A binder at this site must cover exposed aromatic and aliphatic side chains, spread across helices, strands and loops, while accommodating the charged groups around them. The target is a Fibrobacter succinogenes major paralogous domain-containing protein from Bacteroidota, and the binder is a 125-residue nanobody.

Target sequence: MKNKSNLLISALFIVTSVYSFTFGQEAGSLTDPRDGRVYKTVKIDDQVWMAENLAFKTESGCSVYEDVKDYQKTHGYLYTWEAATKACPDGWRLPSMQDWWYLSNFLGGDEQSGGKLKQTGTTSWESPNTGATNSSGFTALASGRGGDKALEHLGKTAFFWTNVDDDDATSWCGALYHDRADLALYPVQKLNGFSVRCIKNSAGNEKVFDFW

Starting nanobody: QVQLVESGGGLVQTGGSLRLSCAASGRISRSFLMGWFRQAPGKEREFVSSIFLVDGATFYANSVKGRFTISRDNAKNTVYLQMNSLKAEDTAVYYCAAKGIYSSPNQPPSSEIYWGQGTQVTVSS

Computed backbone of the complex, before any changes:
């Protein structure tokens, strides 16, 4: 009877190895020493991004929406811009405009890169989830945004802070939509609650910026 | 619609310097990426340098790093290329370019690149 279990174990390992090899991108993890939480990460070209939304509780400026079951476990926190600028753990940072723009162009430009960033299917995203392939492994969720006391656009939109200060009241975000395949970049009110995806600090290897 | 006008090209000897200017007009804003490309005779147009108008972040082709500096004056909607330590291989027509990075739910992204007319830079030995 012991020989049958060994054969099944061997066949299962072969299948999982093949699927893991064909996934394509370097998967990794980040342990936040401040709260012990572990996040999936993904290497996309020369960039290492969080593949989950940040869920570090700041002293102020982050929101939890308890009337949505398990929201925080799935979607992390939504941060005001000021909170977002302080939220990433050491060795990581809030993405710049250039980080988002480089990512978009590496994935084929802003008209189609959004689809390559979104989780597939309609578990998180409302139909049609246009162009969604998640071929990057970024795995963006339709986490919505935090208003005054309400979660808005859940299932329809993902909003991510950039580090770019625009003026006294506004800063720049990246946004993804359930019904479009683009990545949008535009200024928004700093008091919005948005998701944070940290990017790993670079070791000084700069690429020529020739995507136009 | 964005219009770009380059100036500052000319003839210079190797080791010399030139400063190119690109004045933008029309529907230009801080939500644009601006930059410089060049095309030598018989060659394809190649990237030289770019700058994000919103925050001033800059990028350079490896062939010009340390010699060329891109800068902006947002009040004048003008971008500059300071070219130092010029070499014969820098001889080309230099083109200013602009591309919008803004999009929103009601304004889908555009892949359009606006080009200037070009300005000749000639580096003689």
């Amino acid at each position: 009877m012991k020989n049958k279990s060994n054969l099944l174990i061997s066949a299962l390992f072969i299948v999982t190895s093949v699927y893991s090899f064909t996934f394509g991108q370097e998967a990794g993890s980040l342990t936040d020493p401040r709260d012990g939480r572990v996040y999936k990460t993904v290497k996309i070209d020369d960039q290492v991004w969080m593949a989950e939304n940040l869920a570090f509780k700041t002293e102020s400026g982050c929101s939890v929406y308890e009337d949505v079951k398990d929201y925080q476990k799935t979607h992390g926190y939504l941060y005001t811009w000021e909170a977002a600028t302080k939220a990433c753990p050491d060795g990581w940072r809030l993405p710049s405009m250039q980080d988002w723009w480089y990512l978009s162009n590496f994935l084929g430009g802003d008209e189609q890169s959004g689809g390559k960033l979104k989780q597939t299917g309609t578990t998180s995203w409302e139909s049609p989830n246009t162009g969604a392939t998640n071929s990057s492994g970024f795995t963006a969720l339709a986490s919505g945004r935090g208003g005054d006391k309400a979660l808005e656009h859940l299932g329809k939109t993902a909003f991510f802070w950039t580090n770019v200060d625009d003026d006294d009241a506004t800063s720049w975000c990246g946004a993804l939509y359930h019904d479009r395949a683009d990545l949008a970049l535009y200024p928004v009110q700093k008091l919005n609650g948005f998701s944070v995806r940290c990017i790993k600090n670079s070791a000084g290897n700069e690429k020529v910026f020739d995507f136009w | 619609q964005v219009q770009l006008v380059e100036s500052g090209g000319g003839l210079v000897q190797t080791g010399g310097s030139l400063r190119l200017s690109c004045a933008a007009s029309g529907r230009i804003s801080r939500s644009f990426l601006m930059g410089w490309f060049r095309q030598a005779p018989g060659k394809e147009r190649e990237f030289v340098s770019s700058i994000f108008l919103v925050d001033g972040a800059t990028f350079y082709a490896n062939s010009v790093k340390g010699r060329f500096t891109i800068s902006r004056d947002n009040a004048k909607n003008t971008v500059y290329l300071q070219m130092n330590s010029l070499k014969a291989e820098d001889t080309a027509v230099y083109y200013c370019a602009a591309k919008g990075i803004y999009s929103s739910p009601n304004q889908p992204p555009s892949s359009e690149i606006y080009w200037g007319q070009g300005t000749q830079v000639t580096v003689s030995s």

Residues are numbered sequentially along each chain, without an antibody numbering scheme. All structures and binding outcomes here are computed, not measured. Each trial alters the parent sequence, the best design so far, and its substitutions are carried forward only where stated.

## Trial 1: V54G

In CDR2, V54 rests against target V164 and W172. Introduced into the parent sequence, V54G produces a predicted loss in binding. Glycine only grazes target D165, so the likely cost is the nonpolar surface that valine supplies.

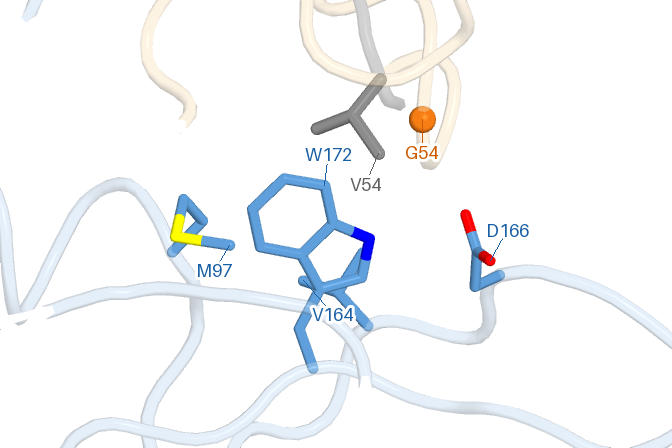
V54G near target V164 and W172, with the old side chain gray, the new one orange and target residues blue. Each close-up shows one of several predicted models, with close polar atoms joined by dashes; the text counts only contacts that most of the models share.

## Trial 2: L33Y and I101V

L33 in CDR1 touches target W101, F209 and W212, while I101 in CDR3 touches target M97, W101 and W172. According to the prediction, L33Y with I101V makes the binder worse at holding the target. Y33 hydrogen-bonds to target Q98 and V101 still packs, but binder F52 loses target Q98 and W101. The larger tyrosine may displace F52, although neither substitution is isolated.

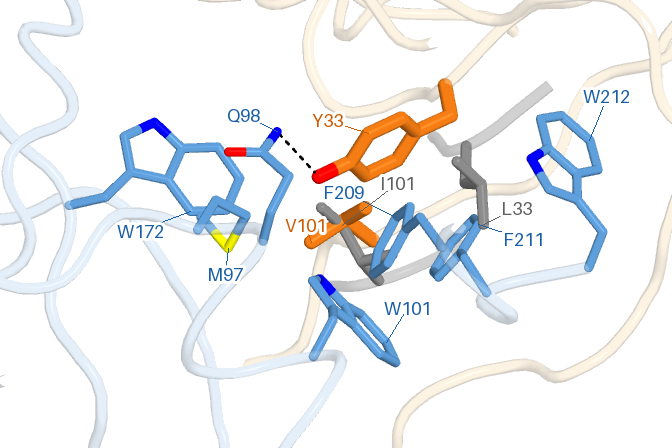
L33Y and I101V among target Q98, W101, W172 and W212.

## Trial 3: D55L and S111N

D55 in CDR2 hydrogen-bonds to target Q98, and S111 in CDR3 brushes target E111. Together, D55L and S111N give a modelled affinity that is compromised. The complex cannot be placed reliably, so its contacts offer no explanation, though a leucine side chain cannot keep that hydrogen bond.

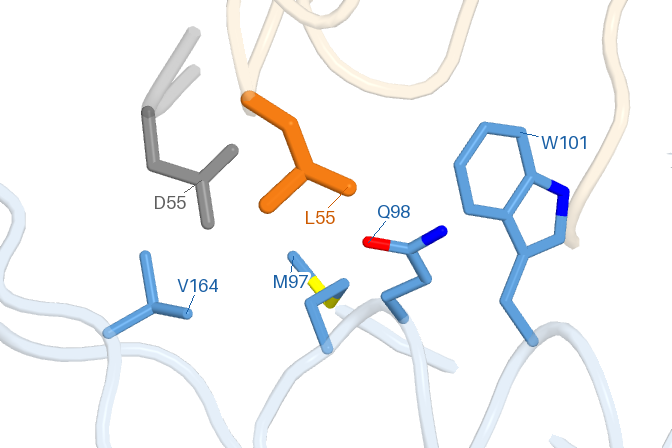
D55L beside target Q98 and V164.

## Trial 4: S110D

S110 in CDR3 has no lasting contact with the target. S110D produces essentially no net change in predicted binding. Aspartate finds no steady partner either, which probably explains the indifference. Serine stays.

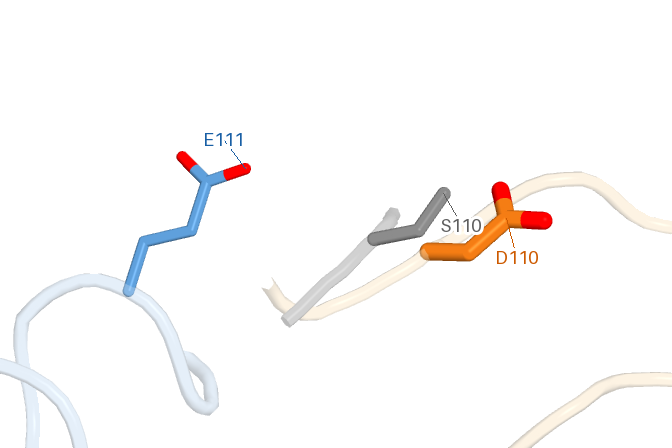
S110D with target E111.

## Trial 5: S104G

The backbone of S104 in CDR3 hydrogen-bonds to target R180. According to the prediction, S104G makes the binder better at holding the target. That bond persists, while binder S103 and P105 lose contact with target A184 and Y177, respectively. The contacts do not explain the gain; glycine may permit a less strained loop. S104G enters the parent sequence.

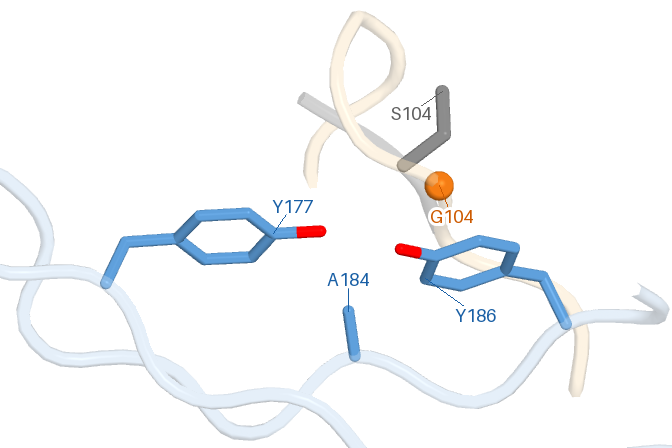
S104G near target Y177, A184 and Y186.

## Trial 6: L33I, F52H and Y102T

Binder L33 meets target W101 and W212; F52 in CDR2 covers target M97, Q98, W101 and F209; Y102 in CDR3 meets target W172, Y186 and P187. L33I, F52H and Y102T give a computed affinity that is severely compromised. I33 loses target W101, H52 reaches only target W101 and F211, and T102 shifts to target L185. Replacing two large rings with smaller, polar groups probably costs more than threonine's new hydrogen bond repays.

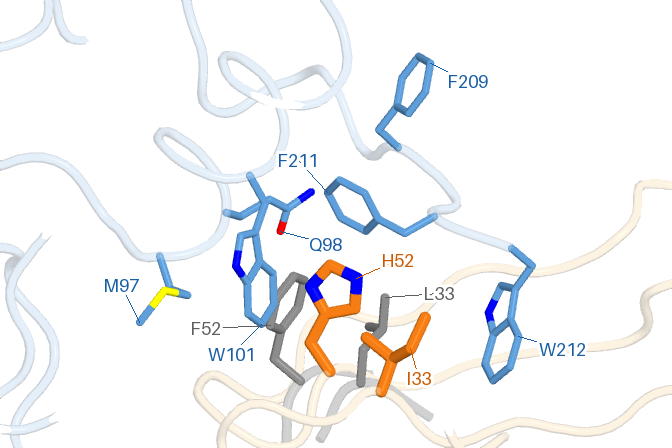
F52H and L33I among target M97, W101, F211 and W212.

## Trial 7: F59M and I101A

F59 in CDR2 lies against target Q98 and F209, and binder I101 against target M97, W101 and W172. In the parent sequence, F59M with I101A produces a predicted loss in binding. Methionine moves to target F211, and alanine scarcely reaches target W101. Thinner packing at either position could be responsible.

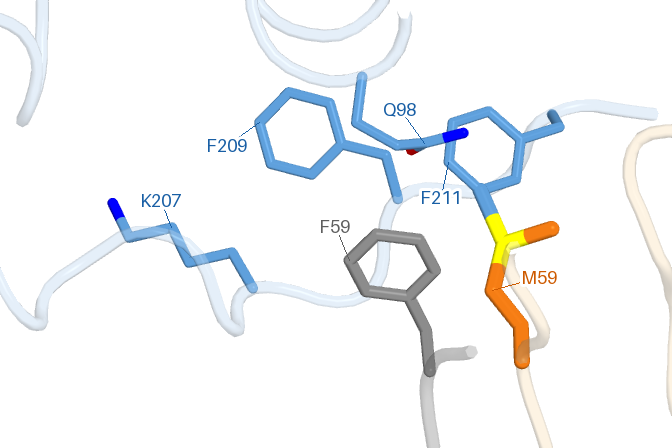
F59M near target Q98, F209 and F211.

## Trial 8: L33A

Binder L33 spans target W101 and W212. According to the prediction, L33A makes the binder far worse at holding the target. Alanine reaches only W212 of the pair, and binder F52 loses target M97. This single substitution suggests that leucine fills an important space between the tryptophans.

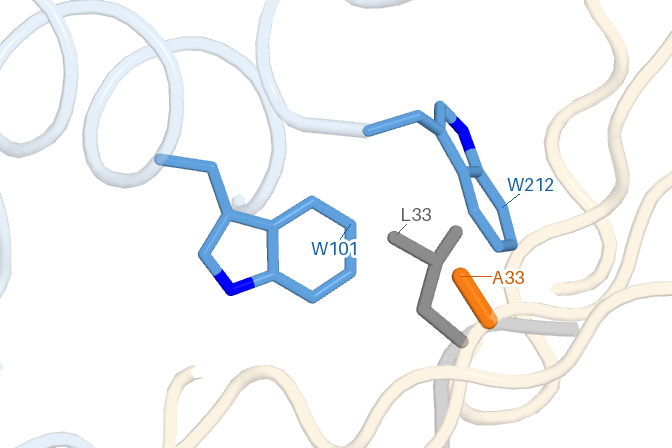
L33A with target W101 and W212.

## Trial 9: G104D

Binder G104 holds target R180 through a backbone hydrogen bond. G104D gives a predicted affinity that is reduced. The bond disappears, and aspartate only skims target R180 and Y186. An opposite charge nearby yields no salt bridge, presumably because the geometry is unsuitable.

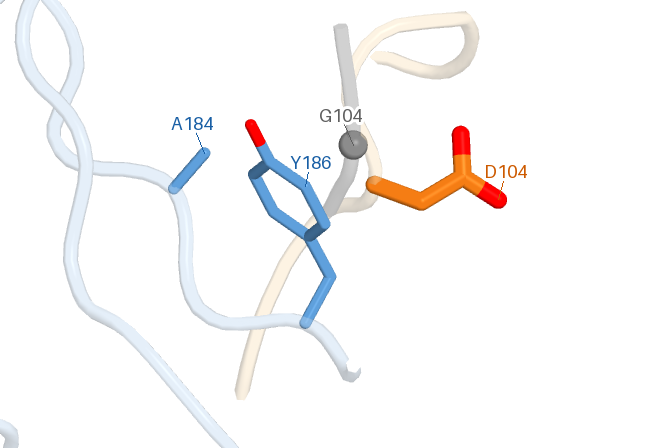
G104D beside target A184 and Y186.

## Trial 10: G104Y

G104Y puts a ring on the same binder position, whose backbone bonds to target R180. The substitution produces a loss in computed binding. Tyrosine leans on target Y186, but the hydrogen bond goes and binder Y102 leaves target P187. The added packing seems too little to offset a disturbed loop.

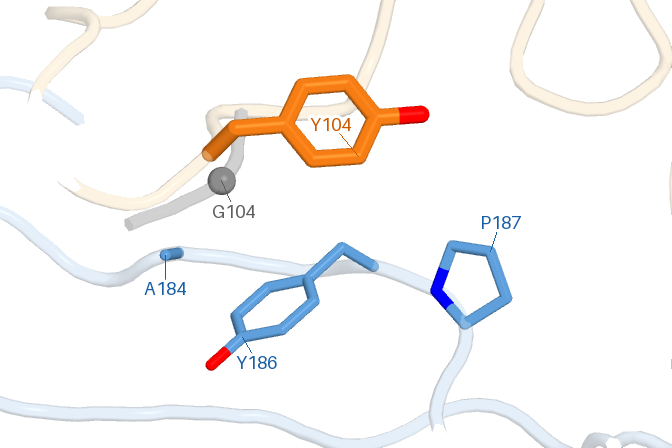
G104Y near target A184, Y186 and P187.

## Trial 11: S50E, F52M and F59L

Within CDR2, S50 touches target W212, F52 covers target M97, Q98, W101 and F209, and F59 shares target Q98 and F209. S50E, F52M and F59L are predicted to make the binder far worse at holding the target. E50 hydrogen-bonds to target W212, but M52 loses target F209, L59 makes only glancing contacts, and binder D55 loses its bond to target Q98. Burying a charge and removing two rings may both contribute.

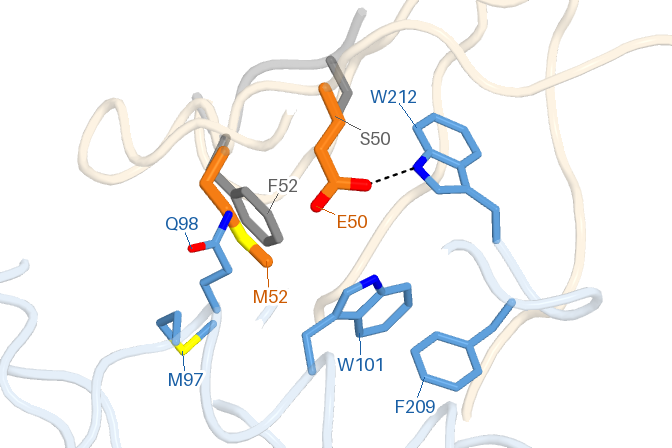
F52M and S50E among target Q98, W101, F209 and W212.

## Trial 12: F52L, Y102M and S103K

Binder F52 covers the patch around target W101, binder Y102 meets target W172, Y186 and P187, and S103 in CDR3 pairs backbone to backbone with target L185. F52L, Y102M and S103K give a modelled affinity that is sharply reduced. L52 keeps only target M97 and W101, M102 turns to target W101 and L185, and K103 loses the pairing. CDR2 and CDR3 probably loosen together.

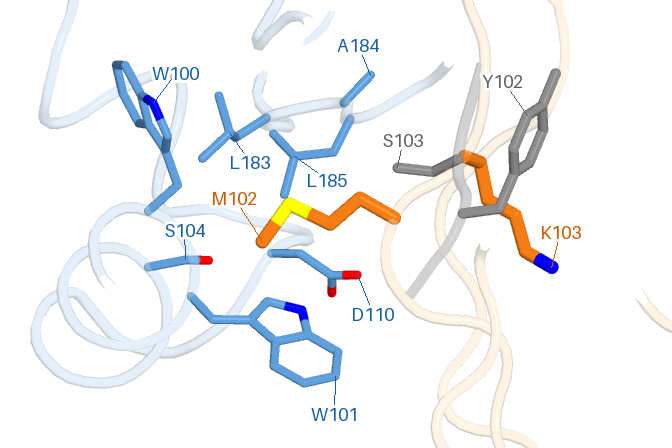
Y102M and S103K near target W101, A184 and L185.

## Trial 13: R30K, Y102F and P109A

R30 in CDR1 hydrogen-bonds to the backbone of target D166. In CDR3, Y102 meets target W172, Y186 and P187, and P109 meets target D110, E111 and D182. Introduced into the parent sequence, R30K, Y102F and P109A produce a predicted gain in binding.

K30 forms a salt bridge with target D166, and A109 retains target D110 and E111. F102 settles among target M97, W100, W101, S104, L183 and L185. Shedding the hydroxyl plausibly lets the ring enter this largely nonpolar pocket, but no one substitution can be credited. All three are carried forward.

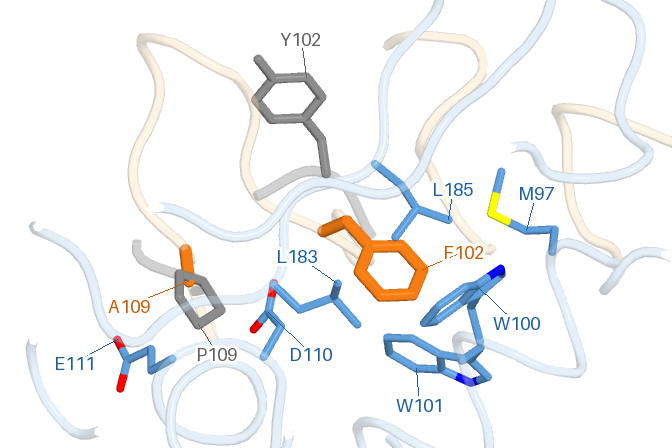
Y102F and P109A near target W101, D110, E111 and L185, with the old binder superimposed on the new pose.

## Trial 14: G104D

In the new parent sequence, G104 still bonds to target R180 through its backbone. According to the prediction, G104D now makes the binder scarcely better or worse at holding the target. Aspartate trades the bond for packing against target Y186. Its cost apparently depends on the surrounding loop. Glycine stays.

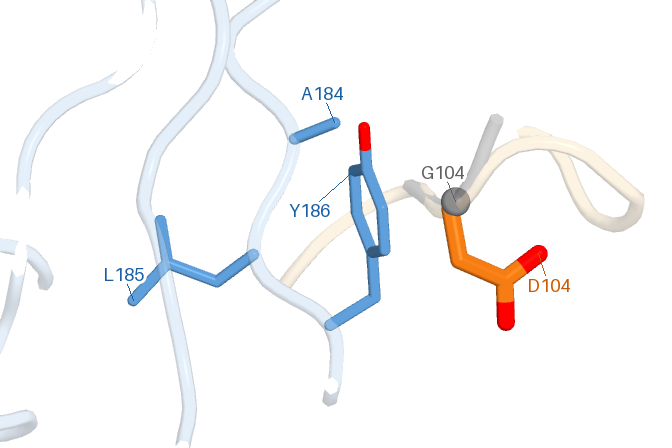
G104D beside target A184, L185 and Y186.

## Trial 15: S50Q and V54I

Binder S50 touches target W212, and binder V54 touches target M97, V164 and W172. S50Q with V54I gives a predicted affinity that is severely compromised. Q50 hydrogen-bonds to target W212 and I54 keeps valine's partners, yet binder L33 loses target W101, and binder F52 and I101 lose target M97. Extra bulk at either position may push neighbouring surfaces apart.

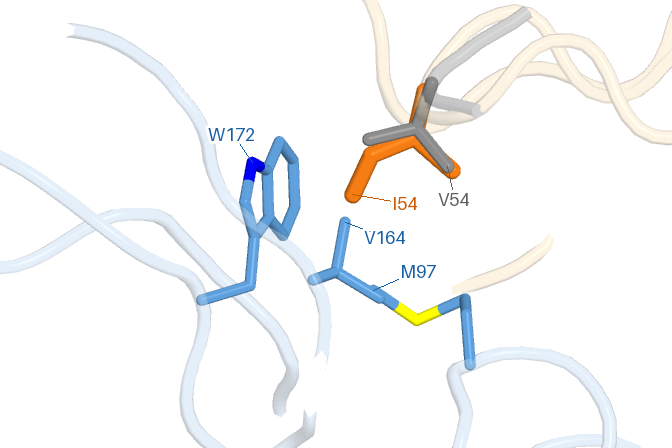
V54I among target M97, V164 and W172.

## Trial 16: F52P, V54I and F102N

Binder F52 meets target M97, Q98 and W101, binder V54 meets target M97, V164 and W172, and binder F102 occupies its nonpolar pocket. F52P, V54I and F102N produce a large loss in computed binding. P52 keeps only target W101, I54 loses target M97, N102 hardly engages, and binder K30 loses its salt bridge. Removal of both rings is a likely cause.

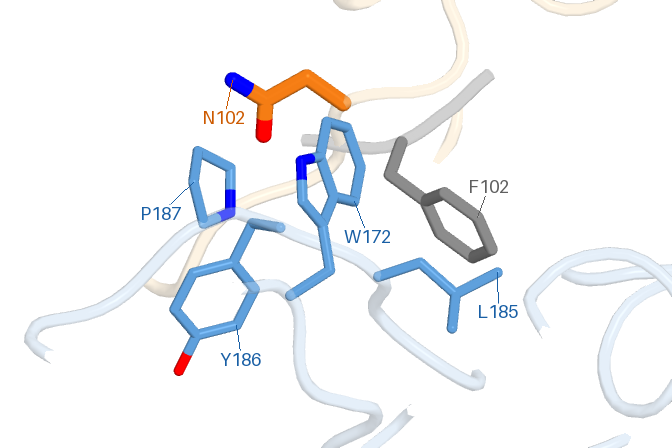
F102N near target W172, L185 and Y186, with the old binder superimposed on the new pose.

## Trial 17: G100K and G104P

In CDR3, G100 has no steady partner, and G104 bonds to target R180. According to the prediction, G100K with G104P makes the binder better at holding the target. K100 makes no lasting contact, P104 rests on target Y186, and binder K30 and K99 gain hydrogen bonds to the backbones of target D166 and F211, respectively. Replacing two glycines may stiffen the loop in a useful shape, though their shares cannot be separated. Both substitutions are kept.

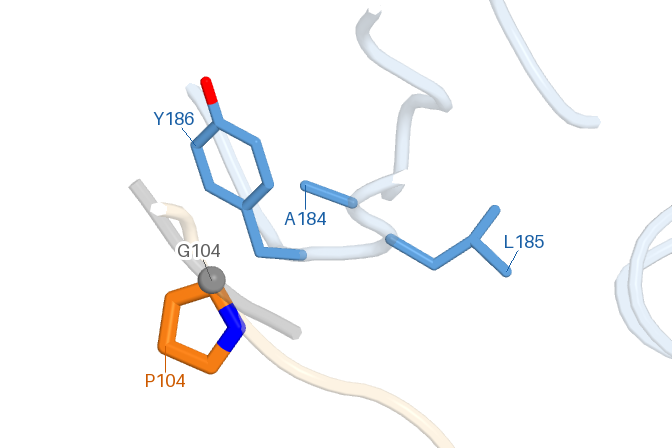
G104P beside target A184, L185 and Y186.

## Trial 18: I101W, P104K and P108K

In CDR3, I101 touches target W101, P104 touches target Y186, and P108 brushes target E111. I101W, P104K and P108K give a modelled affinity that is greatly reduced. The new tryptophan reaches target M97 and W101, and K108 meets target E111, but K104 makes only faint contacts. Binder L33 and F102 lose target W101, and binder N106 loses its bond to target R180. Crowding and a slacker loop are both plausible causes.

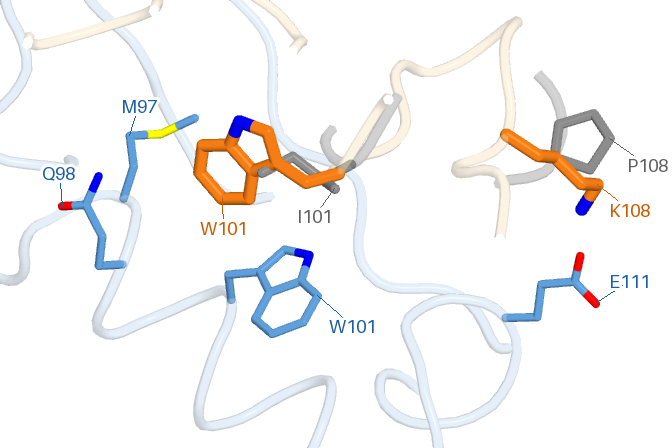
I101W and P108K with target M97, W101 and E111.

## The resulting design

The best design comes from trial 17 and differs from the start by R30K, G100K, Y102F, S104P and P109A. It is predicted to bind far better than the starting nanobody, and its interface is modelled with confidence.

Final nanobody: QVQLVESGGGLVQTGGSLRLSCAASGRISKSFLMGWFRQAPGKEREFVSSIFLVDGATFYANSVKGRFTISRDNAKNTVYLQMNSLKAEDTAVYYCAAKKIFSPPNQPASSEIYWGQGTQVTVSS

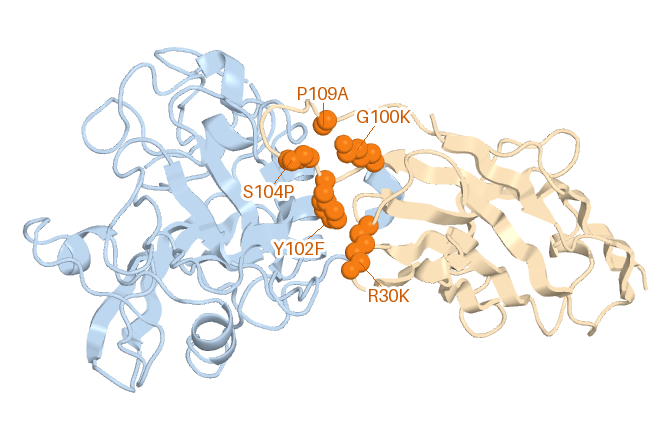
The final complex, with the target pale blue, the binder pale orange and side chains that differ from the start as orange spheres.

## What the target asks of a binder

The predictions favor a closely fitted nonpolar surface over target M97, W101, W172 and W212. On the binder, this means leucine at 33, valine at 54, isoleucine at 101 and phenylalanine at 52, 59 and 102. Single substitutions support L33 and V54; evidence for the others comes from combined changes. Binder F37 and F47 in the framework, together with the small S50, surround target W212.

Around this core, the favored design pairs binder K30 with target D166, binder D55 with target Q98, binder N106 with target R180, and the backbone of binder S103 with target L185. At binder position 104, loop shape seems to matter most: glycine, or proline accompanied by K100, fares best.

The predictions discourage trimming the core side chains, replacing its rings with smaller or polar groups, and adding bulk around binder positions 33, 50 and 101. A new hydrogen bond is not expected to compensate for disrupted packing.